Engineer: The target is a VapC family toxin of a type II toxin-antitoxin system, from a Nitrososphaerota archaeon: MPYLLDASALLNIIISRGQKALDVVRGHFVLDLTSYEAGNTLWRLSVLQNKLTIEAVDSTLGVLTKLMEQTKEMNVRNMDLVSIMNVARNERTTFYDSAYIAAAKDRKLTLVTDDGRLSKAASKYVEVRGSAEL

The starting binder is a nanobody, numbered sequentially along its chain: QVQLVESGGRLVQTGGSLRLSCAASGDISKILHMGWFRQAPGKEREFVAAINSIFGGTYYADSVAGRFTISRDNAKNTVALQMNSLKPEDTAIYYCAATVGLGDYREPDYWGQGTQVTVSS

A model of the two together, with the target as the first chain:
């Protein structure tokens, strides 16, 4: 039973499980934007906030690269952009977060996220879980 | 080169509460997770709880979820385990554990000496 993972869930799984993250996420879905979100989060944590060493960032990116090869990617170009905007408008969420909601709803997938705002908005449309439940 | 020192284990009655503490010292800059395992007499050591220092994510064994709470003071490199609604089945030696670098919190790299928790009926 595949899930849709956002960047917050994906990064928490990587940090929590290391190489075993591959076994946790194999066969699940991500969006085409997920790797950009994950990269930007790592940049913010290391460069702006000094919470991660360069070594930790590089190791996390190594696992992320392997995970992207083992997950299924859904692309925004294959989605109804107006429908995504309607969700964003209704829930007062970002277009990026609304893309996750719309994708999960369209494919009837459980969304896995550790972002509290996305979790609250998405729960009106789909089943939601945190990464620790995997 | 990481040292973990537990404290707080003692005898308590069923239904009671207890707080364990663990302090990390030594080469602590690479610690990404700290947590607790326990070993009851005649049983294998089992995972109890963990917390990561980066995202603050917490993880619990099903047997303790809702009753135990893990917290971390990153400035002091300490973790605490608040244990409420204690049961005789919680009787065990509780071990503090740490994972350095990108690793699985269920397979820690360092262990403390352990602290005994005994829950009487």
């Amino acid at each position: 039973m595949p899930y849709l993972l956002d960047a917050s869930a994906l990064l928490n799984i990587i940090i929590s499980r290391g190489q075993k993250a591959l076994d946790v996420v194999r066969g699940h879905f991500v969006l085409d934007l997920t790797s950009y979100e994950a990269g930007n989060t790592l940049w913010r944590l290391s460069v702006l906030q000094n919470k991660l060493t360069i070594e930790a960032v590089d190791s996390t990116l190594g696992v992320l690269t392997k995970l992207m090869e083992q997950t299924k990617e859904m692309n925004v170009r294959n989605m109804d952009l107006v429908s995504i905007m309607n969700v964003a408008r209704n829930e007062r969420t970002t277009f990026y977060d609304s893309a996750y909601i719309a994708a999960a709803k369209d494919r009837k997938l459980t969304l896995v996220t550790d972002d509290g705002r996305l979790s609250k908005a998405a729960s009106k449309y789909v089943e939601v879980r945190g990464s620790a439940e995997l | 080169q990481v040292q973990l020192v537990e404290s707080g284990g003692r005898l308590v009655q069923t239904g009671g509460s207890l707080r364990l503490s663990c302090a990390a010292s030594g080469d602590i800059s690479k610690i990404l997770h700290m947590g607790w395992f326990r070993q009851a007499p005649g049983k294998e050591r089992e995972f109890v709880a963990a917390i990561n220092s980066i995202f603050g994510g917490t993880y619990y064994a099903d047997s303790v979820a809702g009753r135990f709470t893990i917290s971390r003071d990153n400035a002091k490199n300490t973790v605490a385990l608040q244990m409420n609604s204690l049961k005789p089945e919680d009787t065990a030696i509780y071990y503090c554990a740490a994972t350095v670098g990108l690793g699985d919190y269920r397979e820690p790299d360092y262990w403390g000496q352990g602290t005994q928790v005994t829950v009487s009926s």

Where is the site?

Analyst: It spans the target's helical stretch around L11 to R17, other helical residues including K20, L45 and S59, and the N50 to T53 loop. Nothing here is measured; all structures and effects are computational predictions.

Engineer: Is I54->Y in the binder's CDR2 likely to strengthen binding?

Analyst: No, it probably weakens it. I54 rests against target L52, a greasy contact that may lack room for tyrosine. The mutant has no reliable pose to confirm that.

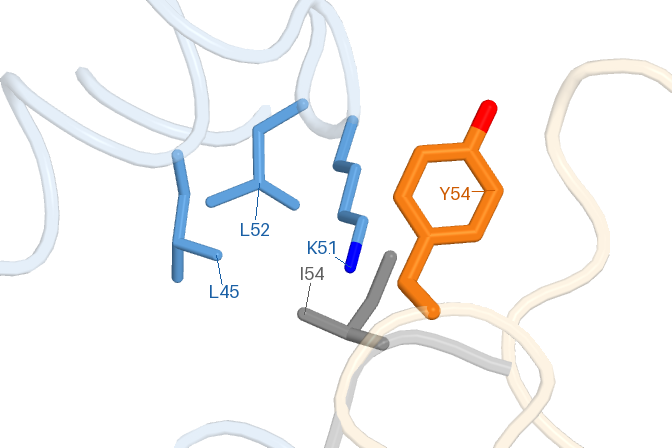
I54->Y overlaid on the earlier pose near target L45, K51 and L52, with the old side chain gray, the new orange and target residues blue. In every panel, a dashed line is a polar contact in that particular model; only those that persist from model to model count as bonds in the text.

Engineer: Tell me plainly whether R106->P in CDR3 helps or harms binding.

Analyst: Harms, by prediction. R106 sits near target R17, so removing its like charge looks attractive, but the mutant cannot be placed confidently. Proline may distort the loop.

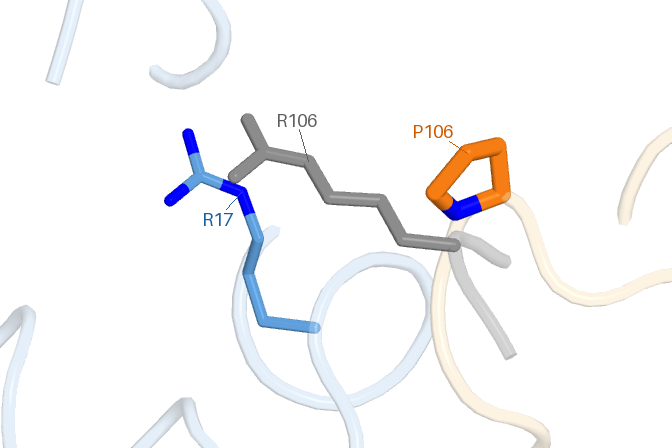
R106->P near target R17.

Engineer: If D104->W in CDR3 were the only difference from the current lead, would binding remain the same?

Analyst: No, predicted binding would decrease. D104 forms salt bridges with target R17 and K20. The mutant's pose is uncertain, but a bulky hydrophobic ring plausibly suits this charged patch poorly.

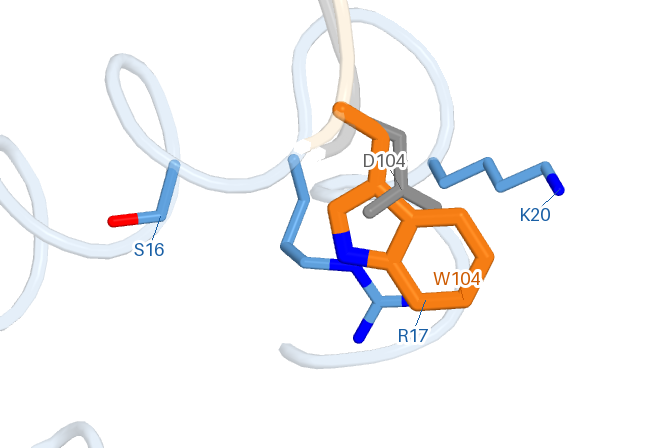
D104->W overlaid on the earlier pose near target S16, R17 and K20.

Engineer: Is it true that K30->R/G57->V would leave binding unaffected?

Analyst: No, modelled binding would rise, making this the current lead. In CDR1, K30 grazes target E55, whereas arginine grazes T53. In CDR2, G57 has no lasting contact, whereas valine brushes target N12, D114, S131 and A132. Binder F55 loses target I15. Valine may fill a gap, but neither mutation is tested alone.

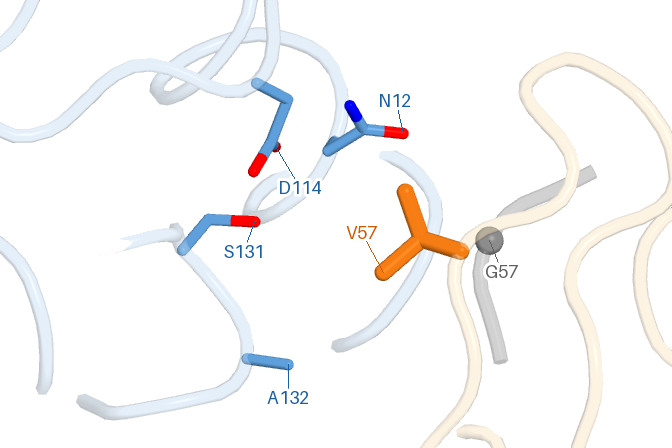
G57->V near target N12, D114, S131 and A132.

Engineer: Is F55->L in CDR2 likely to strengthen binding?

Analyst: No, it probably weakens it greatly. F55 nestles against target L11, N12 and L45, and with leucine no dependable pose emerges. Hydrophobicity without the broad ring seems insufficient.

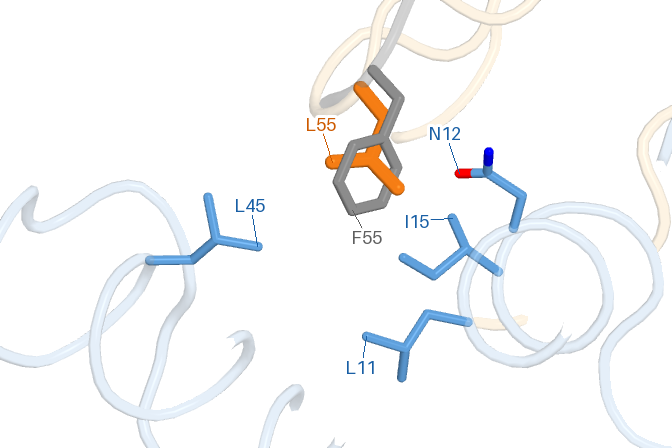
F55->L near target L11, N12, I15 and L45.

Engineer: Does S29->L in CDR1 help or harm?

Analyst: It is predicted to help, and joins the current lead. Serine makes no consistent contact, while leucine reaches target K51 and T53, presumably covering their nonpolar portions.

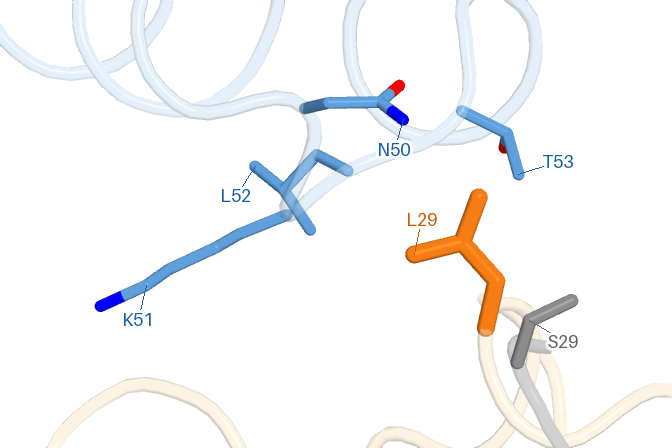
S29->L beside target N50 to T53.

Engineer: With only F55->Q changed, would binding remain the same?

Analyst: No, it would be expected to decrease sharply. Glutamine hydrogen-bonds to target N12 but gives up the ring's packing on L11, N12, T41 and L45. Binder D104 also loses target R17. A polar bond apparently cannot replace that buried surface.

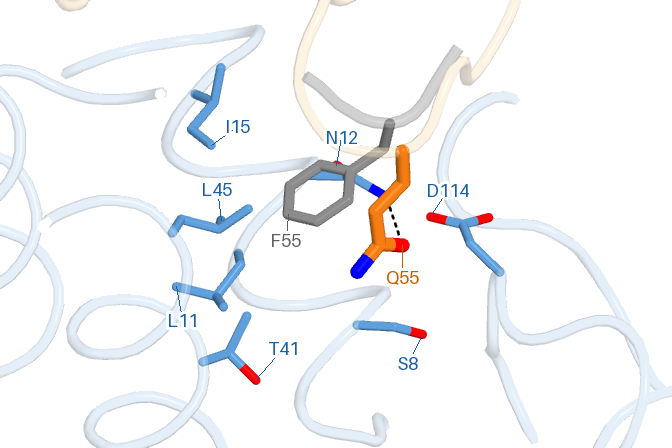
F55->Q near target L11, N12, T41 and L45.

Engineer: Is it true that L29->P would leave binding unaffected?

Analyst: No, predicted binding would drop. Leucine lies against target K51 and T53, while proline only skims T53, perhaps lacking the reach. Binder F55 also loses target T41, and binder L102 loses I14.

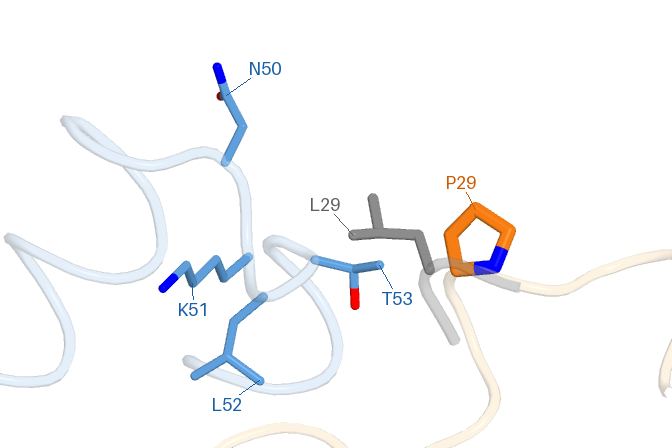
L29->P beside target N50 to T53.

Engineer: Is L29->G likely to strengthen binding?

Analyst: No, it probably weakens it. Glycine leaves nothing to lay against target K51 and T53. Together with serine and proline, this suggests the position needs a longer side chain.

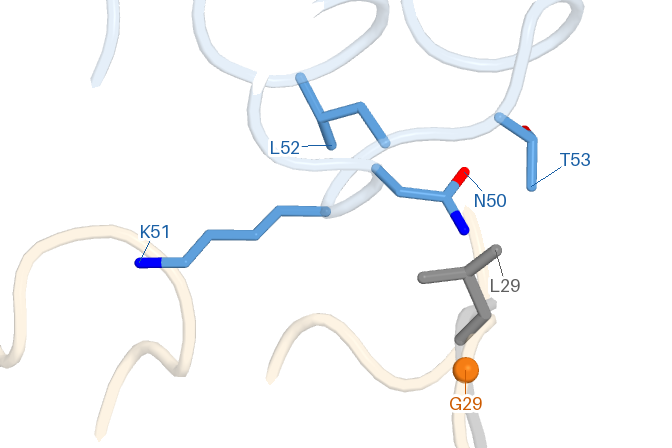
L29->G beside target N50 to T53.

Engineer: Tell me plainly whether F55->Y helps or harms.

Analyst: Harms, and heavily, in the prediction. Tyrosine sits against target S8 and N12, abandoning L11, T41 and L45, while binder D104 loses its R17 salt bridge and K20 packing. The hydroxyl may be unwelcome in this largely nonpolar spot.

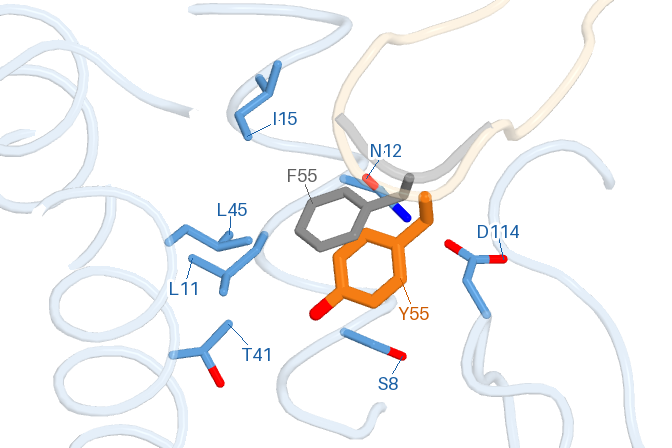
F55->Y near target S8, L11, N12, T41 and L45.

Engineer: If L102->E/Y105->F in CDR3 were the only difference, would binding remain the same?

Analyst: No, computed binding would decrease steeply. L102 packs against target I14, I15, S59 and T60. Y105 lies on target S16 and R17, with a backbone hydrogen bond to S16. The mutant has no trustworthy pose. Burying glutamate's charge is a plausible cause, but the mutations' effects cannot be separated.

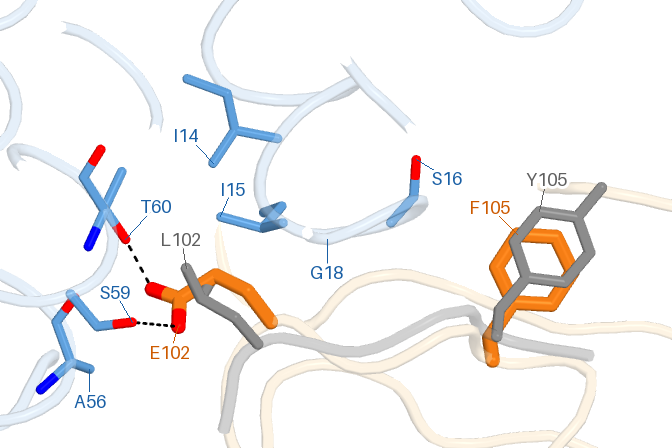
L102->E/Y105->F near target I14, I15, S16, S59 and T60.

Engineer: Is it true that Y105->L would leave binding unaffected?

Analyst: Yes, essentially unaffected, as modelled, so the current lead stays. Leucine loses target R17 but keeps the packing and backbone bond with S16, suggesting the ring is dispensable. Binder H33 and Y59 lose their hydrogen bonds to target S16, and binder D104 its R17 packing, at no evident cost.

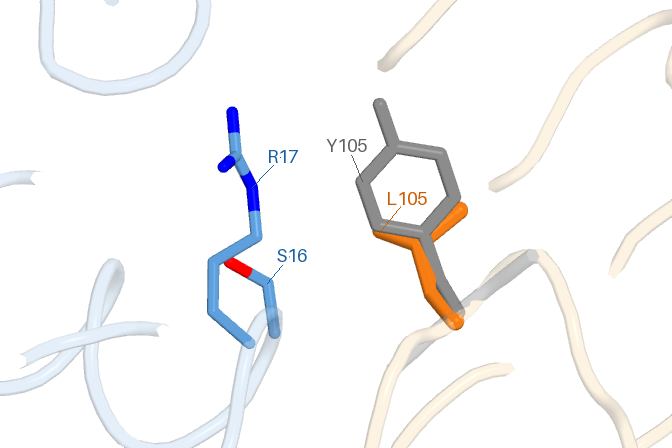
Y105->L near target S16 and R17.

Engineer: Is L32->N in CDR1 likely to strengthen binding?

Analyst: No, it probably weakens it. L32 leans on target I15, and asparagine loses that contact, likely being too polar for an isoleucine partner. Binder D104 also loses its salt bridge to target R17 and its K20 packing.

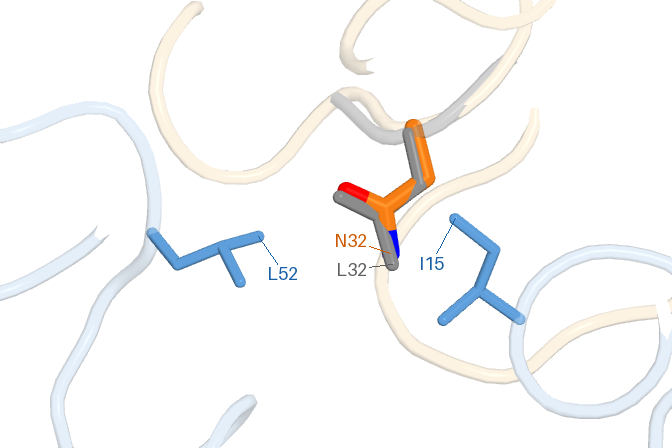
L32->N near target I15 and L52.

Engineer: Does D104->N help or harm?

Analyst: Neither, really, by prediction, so aspartate stays. Asparagine trades the salt bridges to target R17 and K20 for a hydrogen bond to R17's backbone. Binder N52 gains packing on target I15, and binder G103 a backbone bond to G18, while binder Y105 loses R17 and binder E107 loses K20. These changes may offset one another, so a small polar residue seems enough.

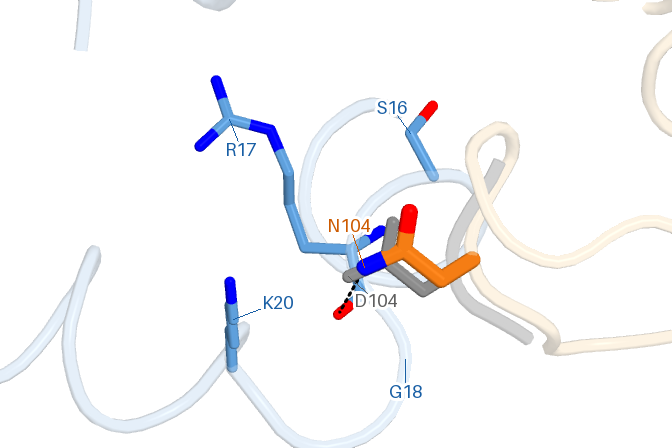
D104->N near target S16, R17, G18 and K20.

Engineer: With only H33->N in CDR1 changed, would binding remain the same?

Analyst: No, predicted binding would increase greatly, and this becomes the current lead. Histidine packs on target I15 and S16 and hydrogen-bonds to S16, whereas asparagine bonds to I15's backbone. Binder N52 and I54 now pack on target I15, and N52 bonds to S16. The smaller residue may let CDR2 settle closer.

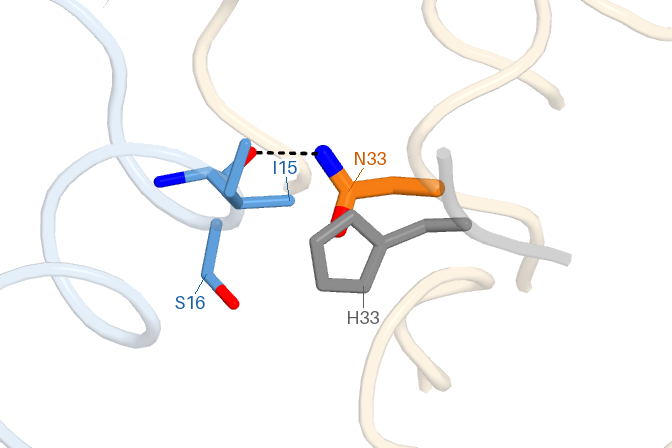
H33->N near target I15 and S16.

Engineer: Is it true that E107->Q in CDR3 would leave binding unaffected?

Analyst: Yes, essentially unaffected in the prediction, and it is not kept. Glutamine loses glutamate's salt bridge to target K20, and binder D104 loses its own. Those pairings may be worth little because water competes for them.

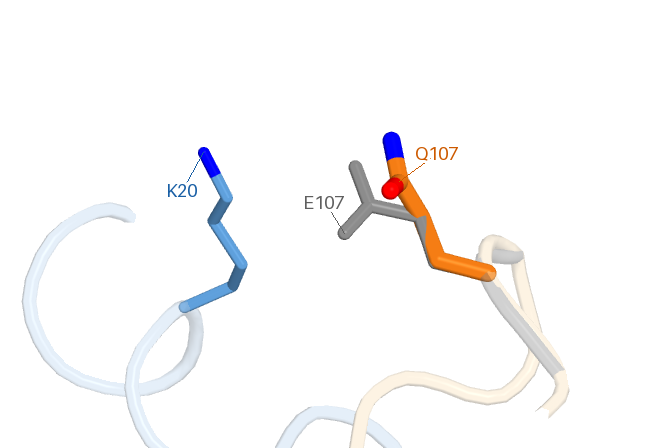
E107->Q near target K20.

Engineer: Which design is best overall?

Analyst: The one carrying S29->L/K30->R/H33->N/G57->V, predicted to bind far better than the start, with a confidently modelled interface: QVQLVESGGRLVQTGGSLRLSCAASGDILRILNMGWFRQAPGKEREFVAAINSIFGVTYYADSVAGRFTISRDNAKNTVALQMNSLKPEDTAIYYCAATVGLGDYREPDYWGQGTQVTVSS

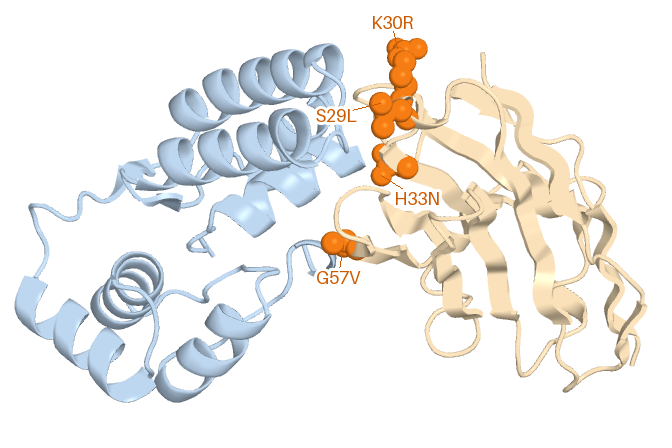
The final complex, with the target pale blue, the binder pale orange and side chains differing from the start as orange spheres.

Engineer: What does this target want from a binder?

Analyst: The predictions favor close nonpolar packing around the target's L11 to S16 stretch. Binder position 55 wants phenylalanine against target L11, N12 and L45, since leucine, glutamine and tyrosine all fare much worse. They also favor binder L32 and I54 on target I15, L29 on target K51 and T53, and a small amide at binder position 33 bonding to I15's backbone. Binder L102 appears worth keeping, as do R30 and V57, though each is only changed as part of a pair.

Charge pairing with target R17 and K20 looks less important: binder positions 104 and 107 each accept a neutral amide. Binder position 105 accepts leucine, with its backbone bond intact. The predictions disfavor large aromatics at binder positions 54 and 104, proline at 29 or 106, glycine at 29, and polar replacements at 32 and 55.